# Mutating a nanobody against UPF0235 protein DD381_00290

The target is UPF0235 protein DD381_00290 from Lentisphaerota: MENEAFLLTEKNGWVTFKCRVQPGSSKNKIAGLYCDSLKITLNAPPVDGKANEELIKFLAKTLDIPKSSVLIISGLTSRNKSIRCNLSKTKFLSMIKLP

The starting nanobody, numbered sequentially along its chain, is: QVQLVESGGGLVQAGGSLRLSCAASGSISSFNSIGWYRQAPGKERELVAAIDIPDDSPYYADSVKGRFTISRDNAKNTVYLQMNSLKPEDTAVYYCAAYSEREDDVYWGQGTQVTVSS

The two are predicted to dock like this:
Amino acid sequence: MENEAFLLTEKNGWVTFKCRVQPGSSKNKIAGLYCDSLKITLNAPPVDGKANEELIKFLAKTLDIPKSSVLIISGLTSRNKSIRCNLSKTKFLSMIKLP
Amino acid sequence: QVQLVESGGGLVQAGGSLRLSCAASGSISSFNSIGWYRQAPGKERELVAAIDIPDDSPYYADSVKGRFTISRDNAKNTVYLQMNSLKPEDTAVYYCAAYSEREDDVYWGQGTQVTVSS
Repeated sequence: MENEAFLLTEKNGWVTFKCRVQPGSSKNKIAGLYCDSLKITLNAPPVDGKANEELIKFLAKTLDIPKSSVLIISGLTSRNKSIRCNLSKTKFLSMIKLP
Repeated sequence: QVQLVESGGGLVQAGGSLRLSCAASGSISSFNSIGWYRQAPGKERELVAAIDIPDDSPYYADSVKGRFTISRDNAKNTVYLQMNSLKPEDTAVYYCAAYSEREDDVYWGQGTQVTVSS
């Protein structure tokens, strides 16, 4: 199926993954995979602060974790980002629904 | 183990300025990102400003853009947050944080209190 090894690493209760973000979309969704990254569309203007705020809110809601448990650890001004979330790999995979 | 130590917090009147410092025990050029988070009482911690080190690109939360400036001094292994036009809403504990892809870890400072009175 989707292979955990190419999407996620887990350390000390945090998972890390890459995503590619497309702002300016009509809805927030996980749109599939793009290379080693999770493709995410956002209903937010293509302005770094607003897009990042919407990304954090969307991931927190999707994963059922607090917003403070979602960190954009690199790529803050790039469409290609690395994300760190405070939850187990098992819970992450149970909450993420690929189309 | 990398240590981050914040300083420069304090009490200031609305409209005033403060400069926060974050001194790292090692080279800040080795991080993938370094920056500032804040947490006000009863609120979740939020990102304020950061630098993506490889690109030397500053990032600002929408709420502080135009008022805050992040910078770094590699020779001193220090990151600064210049906070101008401060508002009571900026009152929070400010934390320095850095991410190392090589270590696959985020390092946090102890925090410094900023209080903005009206």

Every structure and binding outcome here comes from computational prediction rather than measurement.

## D105L

Is D105L better, worse or the same as the starting design for binding? Far worse, the prediction says. The binder's D105, in CDR3, forms a salt bridge with target R84. Leucine has no charge to pair with arginine, which may be why the design has no reliable bound pose.

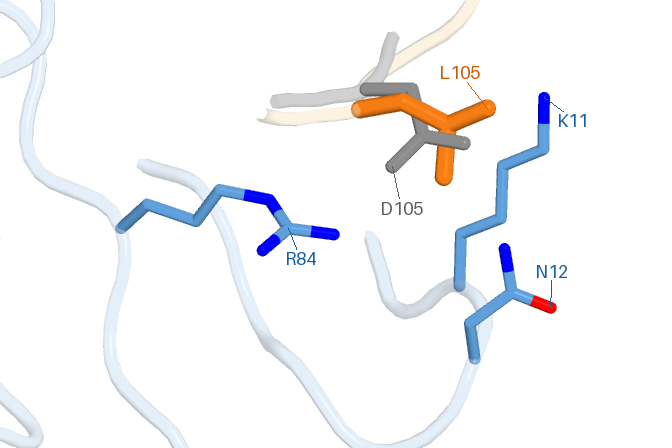
D105L, with the old side chain gray, the new one orange, and target K11, N12 and R84 blue. Each close-up shows one of several predicted models, with close polar atoms joined by dashes; only those that persist from model to model count as bonds in the text.

## Y59I

What does Y59I do to affinity? Predicted affinity drops sharply. The binder's Y59, in CDR2, lies against target D48, G49, N52, L76 and T77. Short, branched isoleucine probably cannot cover that patch as a broad ring does, and the nanobody's placement becomes uncertain.

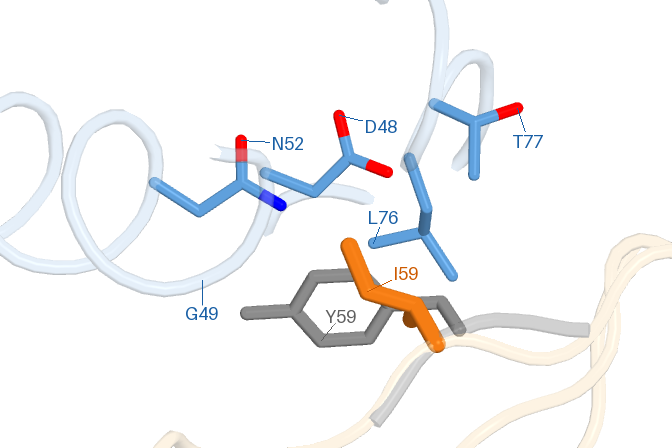
Y59I beside target D48, G49, N52, L76 and T77.

## Y59L

Does the Y59L design hold the target as well as before? No, its modelled grip is much weaker. Leucine branches farther from the backbone than isoleucine, but it too lacks tyrosine's ring and hydroxyl, and no convincing complex emerges.

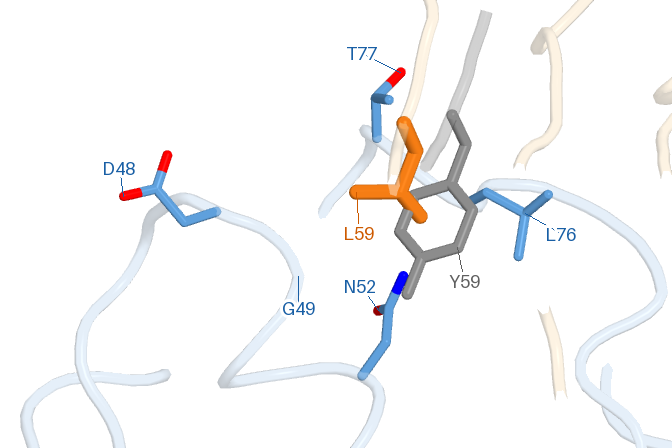
Y59L with target D48, G49, N52, L76 and T77.

## N32M and S57R

Is N32M with S57R better, worse or the same for binding? It is predicted to be better, and this design becomes the current lead.

In the binder's CDR1, N32 has no stable contact, while the longer methionine grazes target I73 and S74. Binder position 57 only brushes target T77, as either serine or arginine. Elsewhere, the binder's E44 gains a hydrogen bond to target S68. The mutations arrive together, so neither can claim the gain alone.

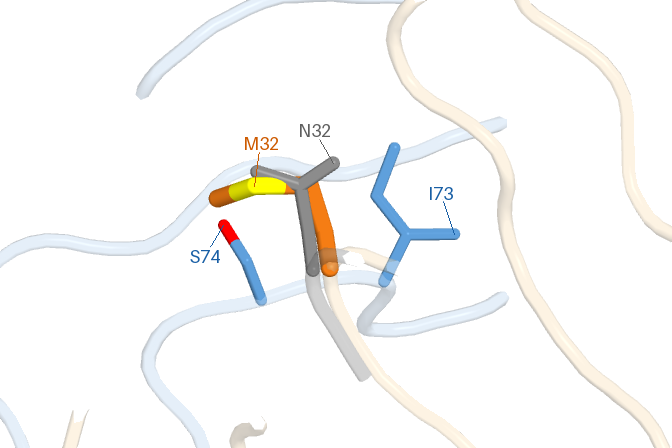
N32M near target I73 and S74.

## A50I and Y59N

How do A50I and Y59N affect affinity? Computed affinity falls steeply, with no dependable pose. The binder's A50 skims target L76, so isoleucine might crowd that spot, while asparagine removes the broad surface of binder Y59. Either could be responsible.

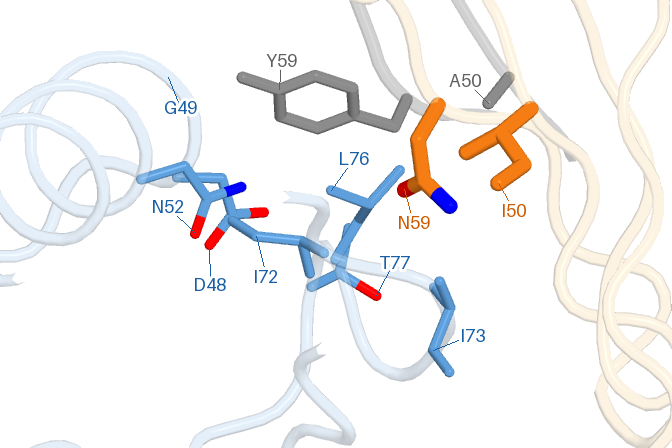
A50I and Y59N amid target residues including N52, I73 and L76.

## D52P and Y59T

Does the nanobody hold on as well with D52P and Y59T? No, it is expected to hold far less well, and its position is unresolved. The binder's D52 hydrogen-bonds to the backbone of target G75 and L76, which proline's side chain cannot do. The tyrosine ring disappears too, so the effects cannot be separated.

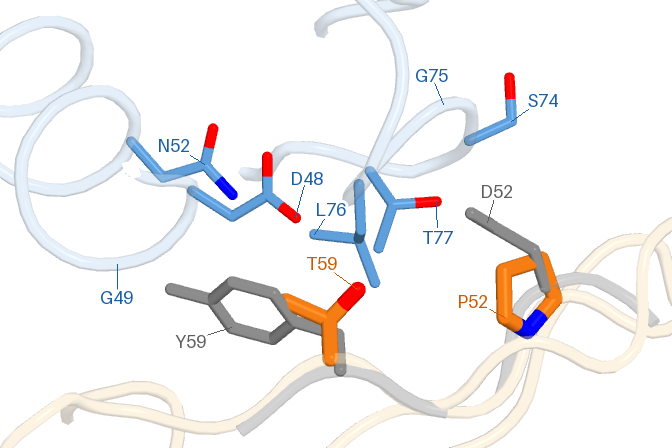
D52P and Y59T laid onto the earlier pose, near target N52, G75, L76 and T77.

## S33A and Y99D

Do S33A and Y99D leave binding better, worse or the same? Far worse in the prediction, which finds no clear pose. Alanine lacks the hydroxyl that binder S33 offers to the backbone of target I73. Aspartate puts a charge where binder Y99 rests against that same hydrophobic residue. Both are plausible costs.

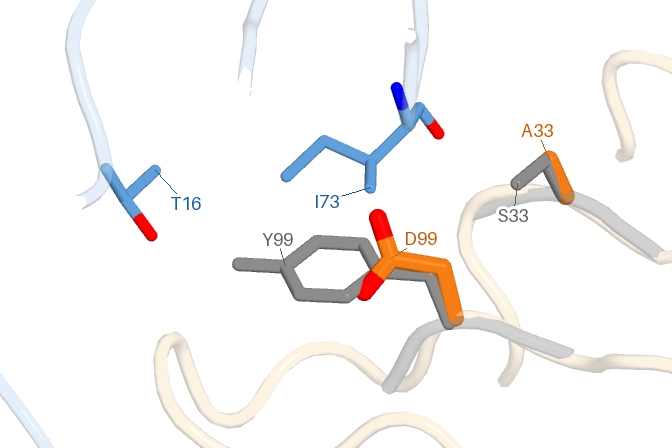
S33A and Y99D laid onto the earlier pose, with target T16 and I73.

## S33K

What is the effect of S33K on affinity? Predicted affinity decreases greatly. The binder's small serine bonds to the backbone of target I73, and a long, charged lysine probably does not fit there. The resulting complex is too uncertain to confirm this.

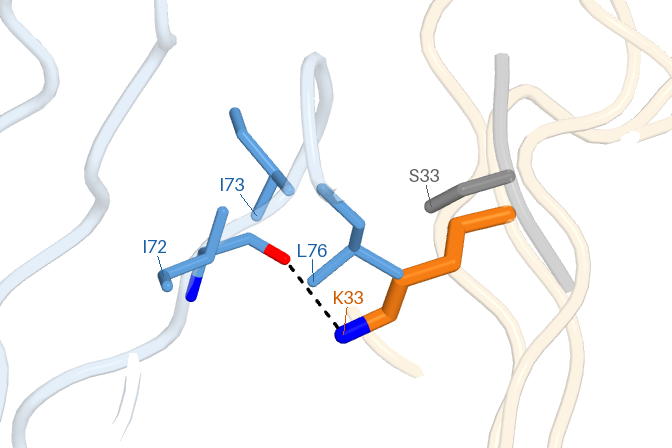
S33K beside target I72, I73 and L76.

## D104W

Does the D104W design keep its hold? No, computed binding is far weaker, with no settled pose. The binder's D104 rests against target K11 and makes both a backbone hydrogen bond and a salt bridge with target R84. Bulky, neutral tryptophan seems poorly suited to these positive neighbors.

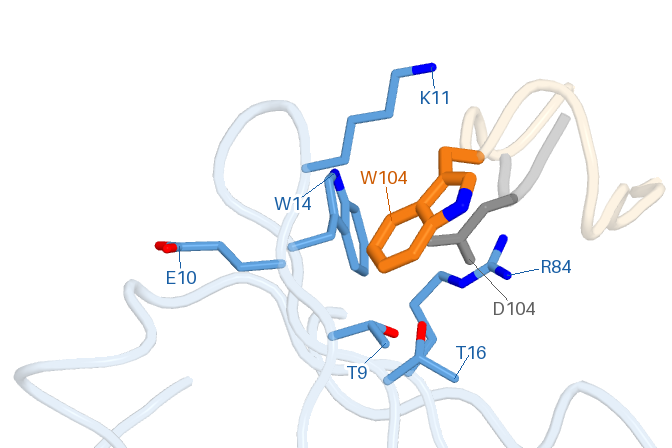
D104W among target residues including K11, W14, T16 and R84.

## D55E

Is D55E better, worse or the same as the current lead? Far better for predicted binding, so it is carried forward. The binder's D55 makes no lasting contact, while glutamate, one carbon longer, just reaches target T77.

Nearby, binder D52 gains a hydrogen bond to target T77 and binder R57 settles against it. Binder D104 also gains a backbone hydrogen bond to target K11. In exchange, binder D52 loses its bond to the target's G75 backbone, and binder D62 leaves target G49. The light touch of glutamate hardly explains so large a gain, but these rearrangements may contribute.

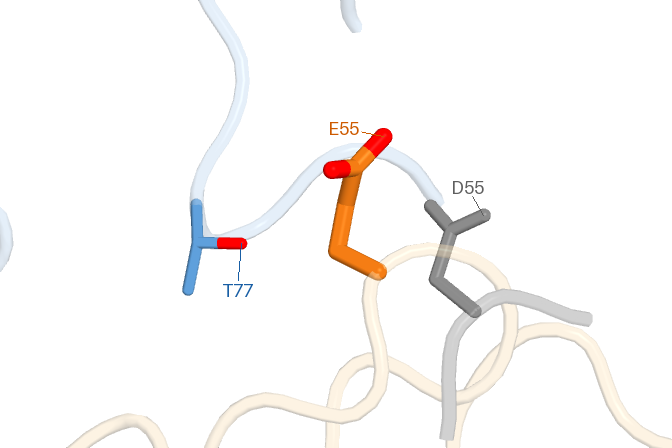
D55E next to target T77.

## D52E

How does D52E change affinity? Modelled affinity decreases. The binder's D52 bonds to the backbone of target L76 and T77 and to the T77 side chain. Glutamate shifts toward target G75 and L76, bonding to their backbone and giving up T77.

Elsewhere, binder L47 and Y59 gain contacts with target L76 and N52, while binder D62 and D104 lose contacts with target K50 and K11. The charge is unchanged, so aspartate's shorter reach appears to matter.

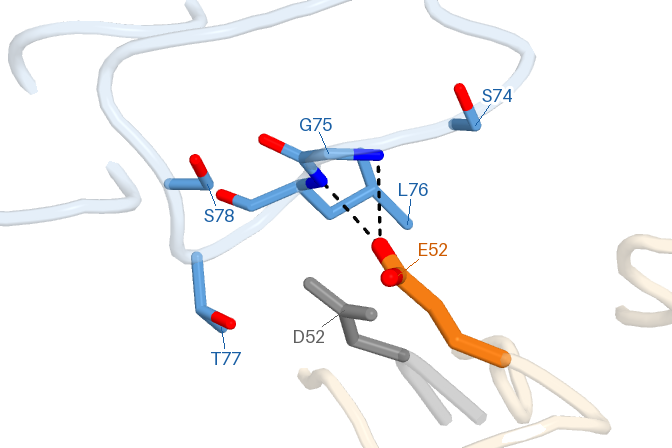
D52E along the target loop from S74 to S78.

## S33T

Does the S33T design hold on as well as before? Yes, it is predicted to hold even better, and it becomes the current lead. Threonine keeps serine's hydrogen bond to the backbone of target I73 and adds packing against target L76, plausibly through its extra methyl group. Binder D105 also gains a salt bridge with target K11.

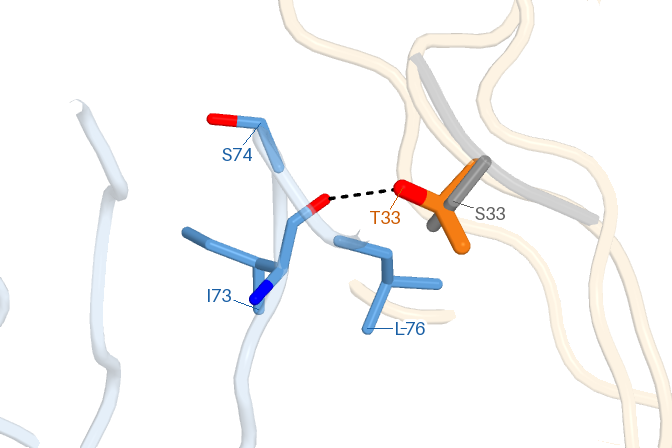
S33T with target I73, S74 and L76.

## Y59G

Is Y59G better, worse or the same for binding? The computed result is far worse, with no trustworthy pose. Binder Y59 now covers target D48, G49, N52 and L76, and glycine has no side chain to fill that space.

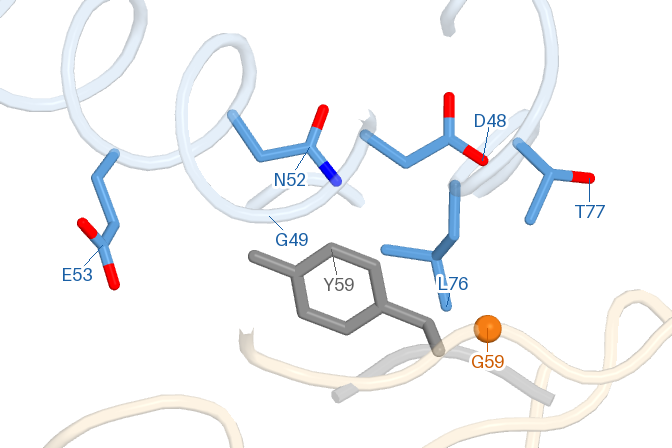
Y59G facing target residues including D48, G49, N52 and L76.

## E103T

What does E103T do to affinity? It has no discernible predicted effect, and the current lead stays. Binder position 103 hydrogen-bonds to target K11 through its own backbone, before and after the mutation. That likely explains why this negative charge is dispensable.

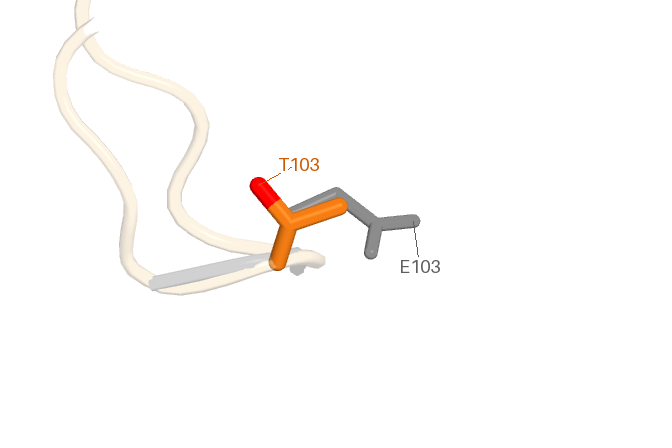
E103T, with no target residue close enough to draw.

## E55K and D104T

Does the hold survive E55K and D104T? It is predicted to weaken greatly. Binder T104 touches target K11 and keeps the backbone bond to target R84, but loses the R84 salt bridge. The backbone bonds from binder positions 103 and 104 to target K11 also vanish.

Meanwhile, binder K55 reverses a charge and only grazes target T77 and S78. The lost CDR3 bonds are a plausible cause, though neither mutation is tested alone.

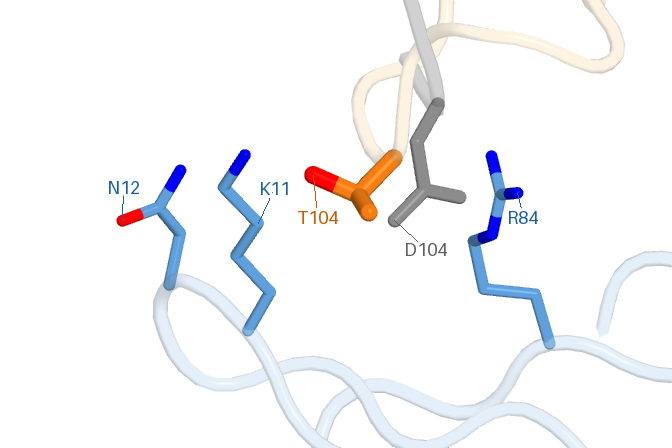
D104T, with the old binder laid onto the new pose, near target K11, N12 and R84.

## Y59L in the current lead

Is Y59L better, worse or the same in this newer background? Worse, by prediction, though less severely than in the starting design. This time the complex is defined. Leucine keeps contact with target D48, G49 and L76 but misses N52, suggesting that it covers too little of the patch. Binder D52 gains packing against target L76, while binder D62 loses its backbone bond to target E53.

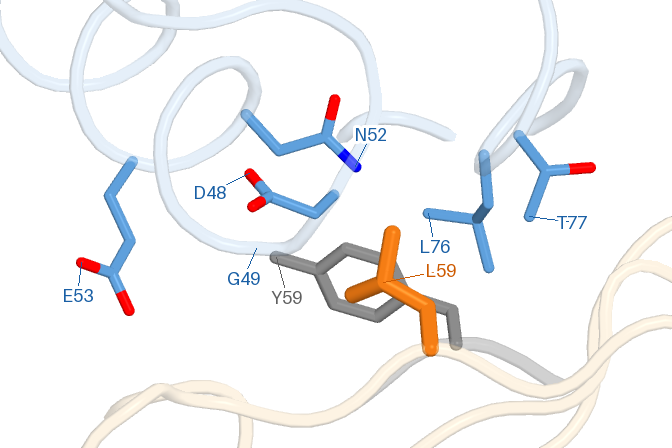
Y59L beside target residues including D48, G49, N52, E53 and L76.

## D52H

How does D52H affect affinity? Expected affinity falls sharply, and the nanobody cannot be placed reliably. Histidine's larger, mostly neutral ring probably cannot reproduce the compact hydrogen bonding of binder D52 with target L76 and T77.

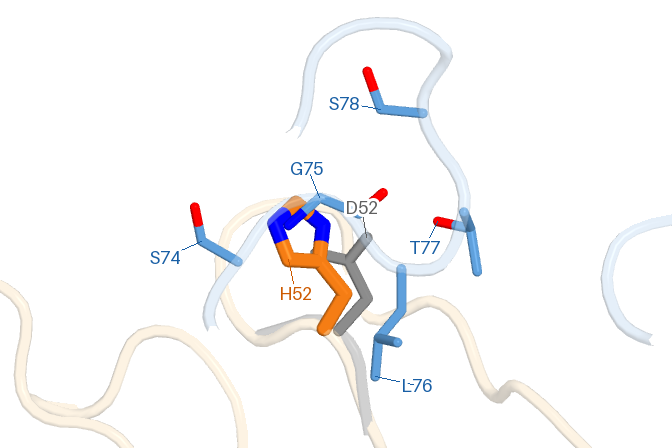
D52H laid onto the earlier pose, along target S74 to S78.

## Y99V

Does the Y99V design grip as well as the current lead? No, its predicted hold is much weaker, and its pose is uncertain. Binder Y99 leans on target I73. Valine is hydrophobic but much shorter, so this contact seems to need the reach or flat face of a ring.

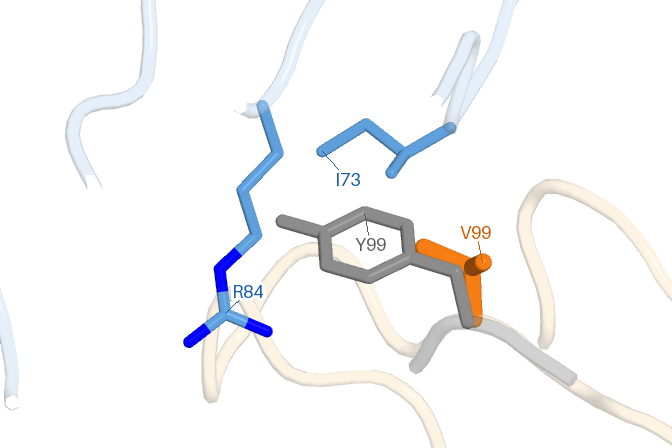
Y99V near target I73 and R84.

## R57Q

Is R57Q better, worse or the same for binding? It is modelled as worse, so arginine stays. Both side chains rest against target T77, so that contact does not explain the difference. The cost may be indirect, since binder D52 loses its packing against target T77 and binder D105 loses its salt bridge with target K11.

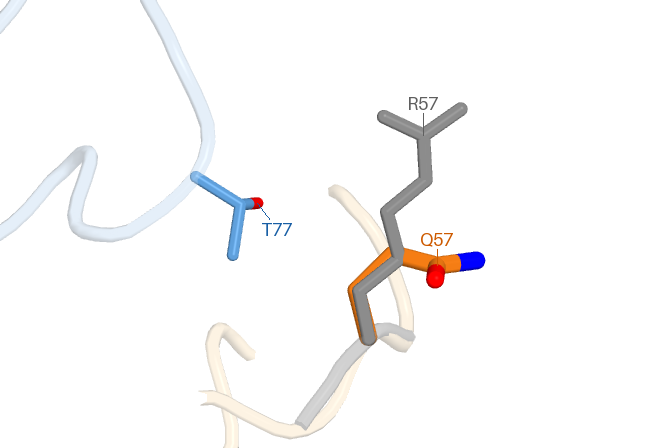
R57Q beside target T77.

## The final design: N32M, S33T, D55E and S57R

The best design has a confidently modelled interface and is predicted to bind far better than the start: QVQLVESGGGLVQAGGSLRLSCAASGSISSFMTIGWYRQAPGKERELVAAIDIPEDRPYYADSVKGRFTISRDNAKNTVYLQMNSLKPEDTAVYYCAAYSEREDDVYWGQGTQVTVSS

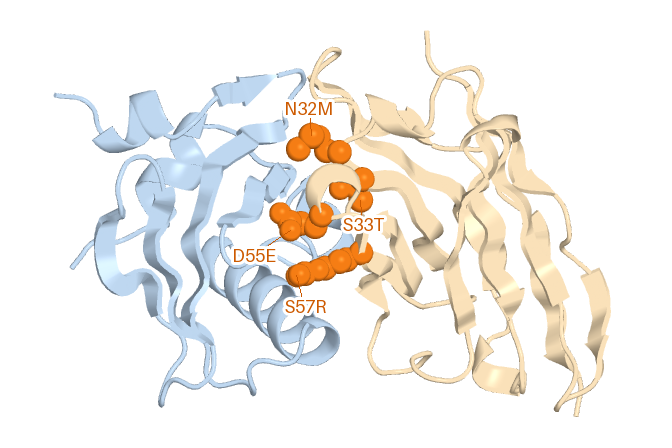
The final complex, with the target pale blue, the binder pale orange and the mutated side chains as orange spheres.

## What this target wants from a binder

Along target I73 to T77, the predictions favor short hydrogen-bonding side chains. Binder position 52 does best with aspartate, and position 33 with threonine, which combines a backbone bond with packing. At the edge of this patch, they favor binder E55 and R57. Binder M32 rests against target S74, though its own contribution is untested.

The predictions also favor tyrosine at binder position 59, against target D48, G49, N52 and L76, and at position 99, against target I73. The positive target residues K11 and R84 suit aspartates at binder positions 104 and 105, while position 103 works through its backbone and tolerates threonine. The binder's framework residues Y37, E44, R45 and D62 add contacts that no mutation here probes.

For predicted binding, the changes to avoid are shrinking either tyrosine, putting long or bulky side chains at binder positions 33 and 52, and removing the negative charge at 104 or 105.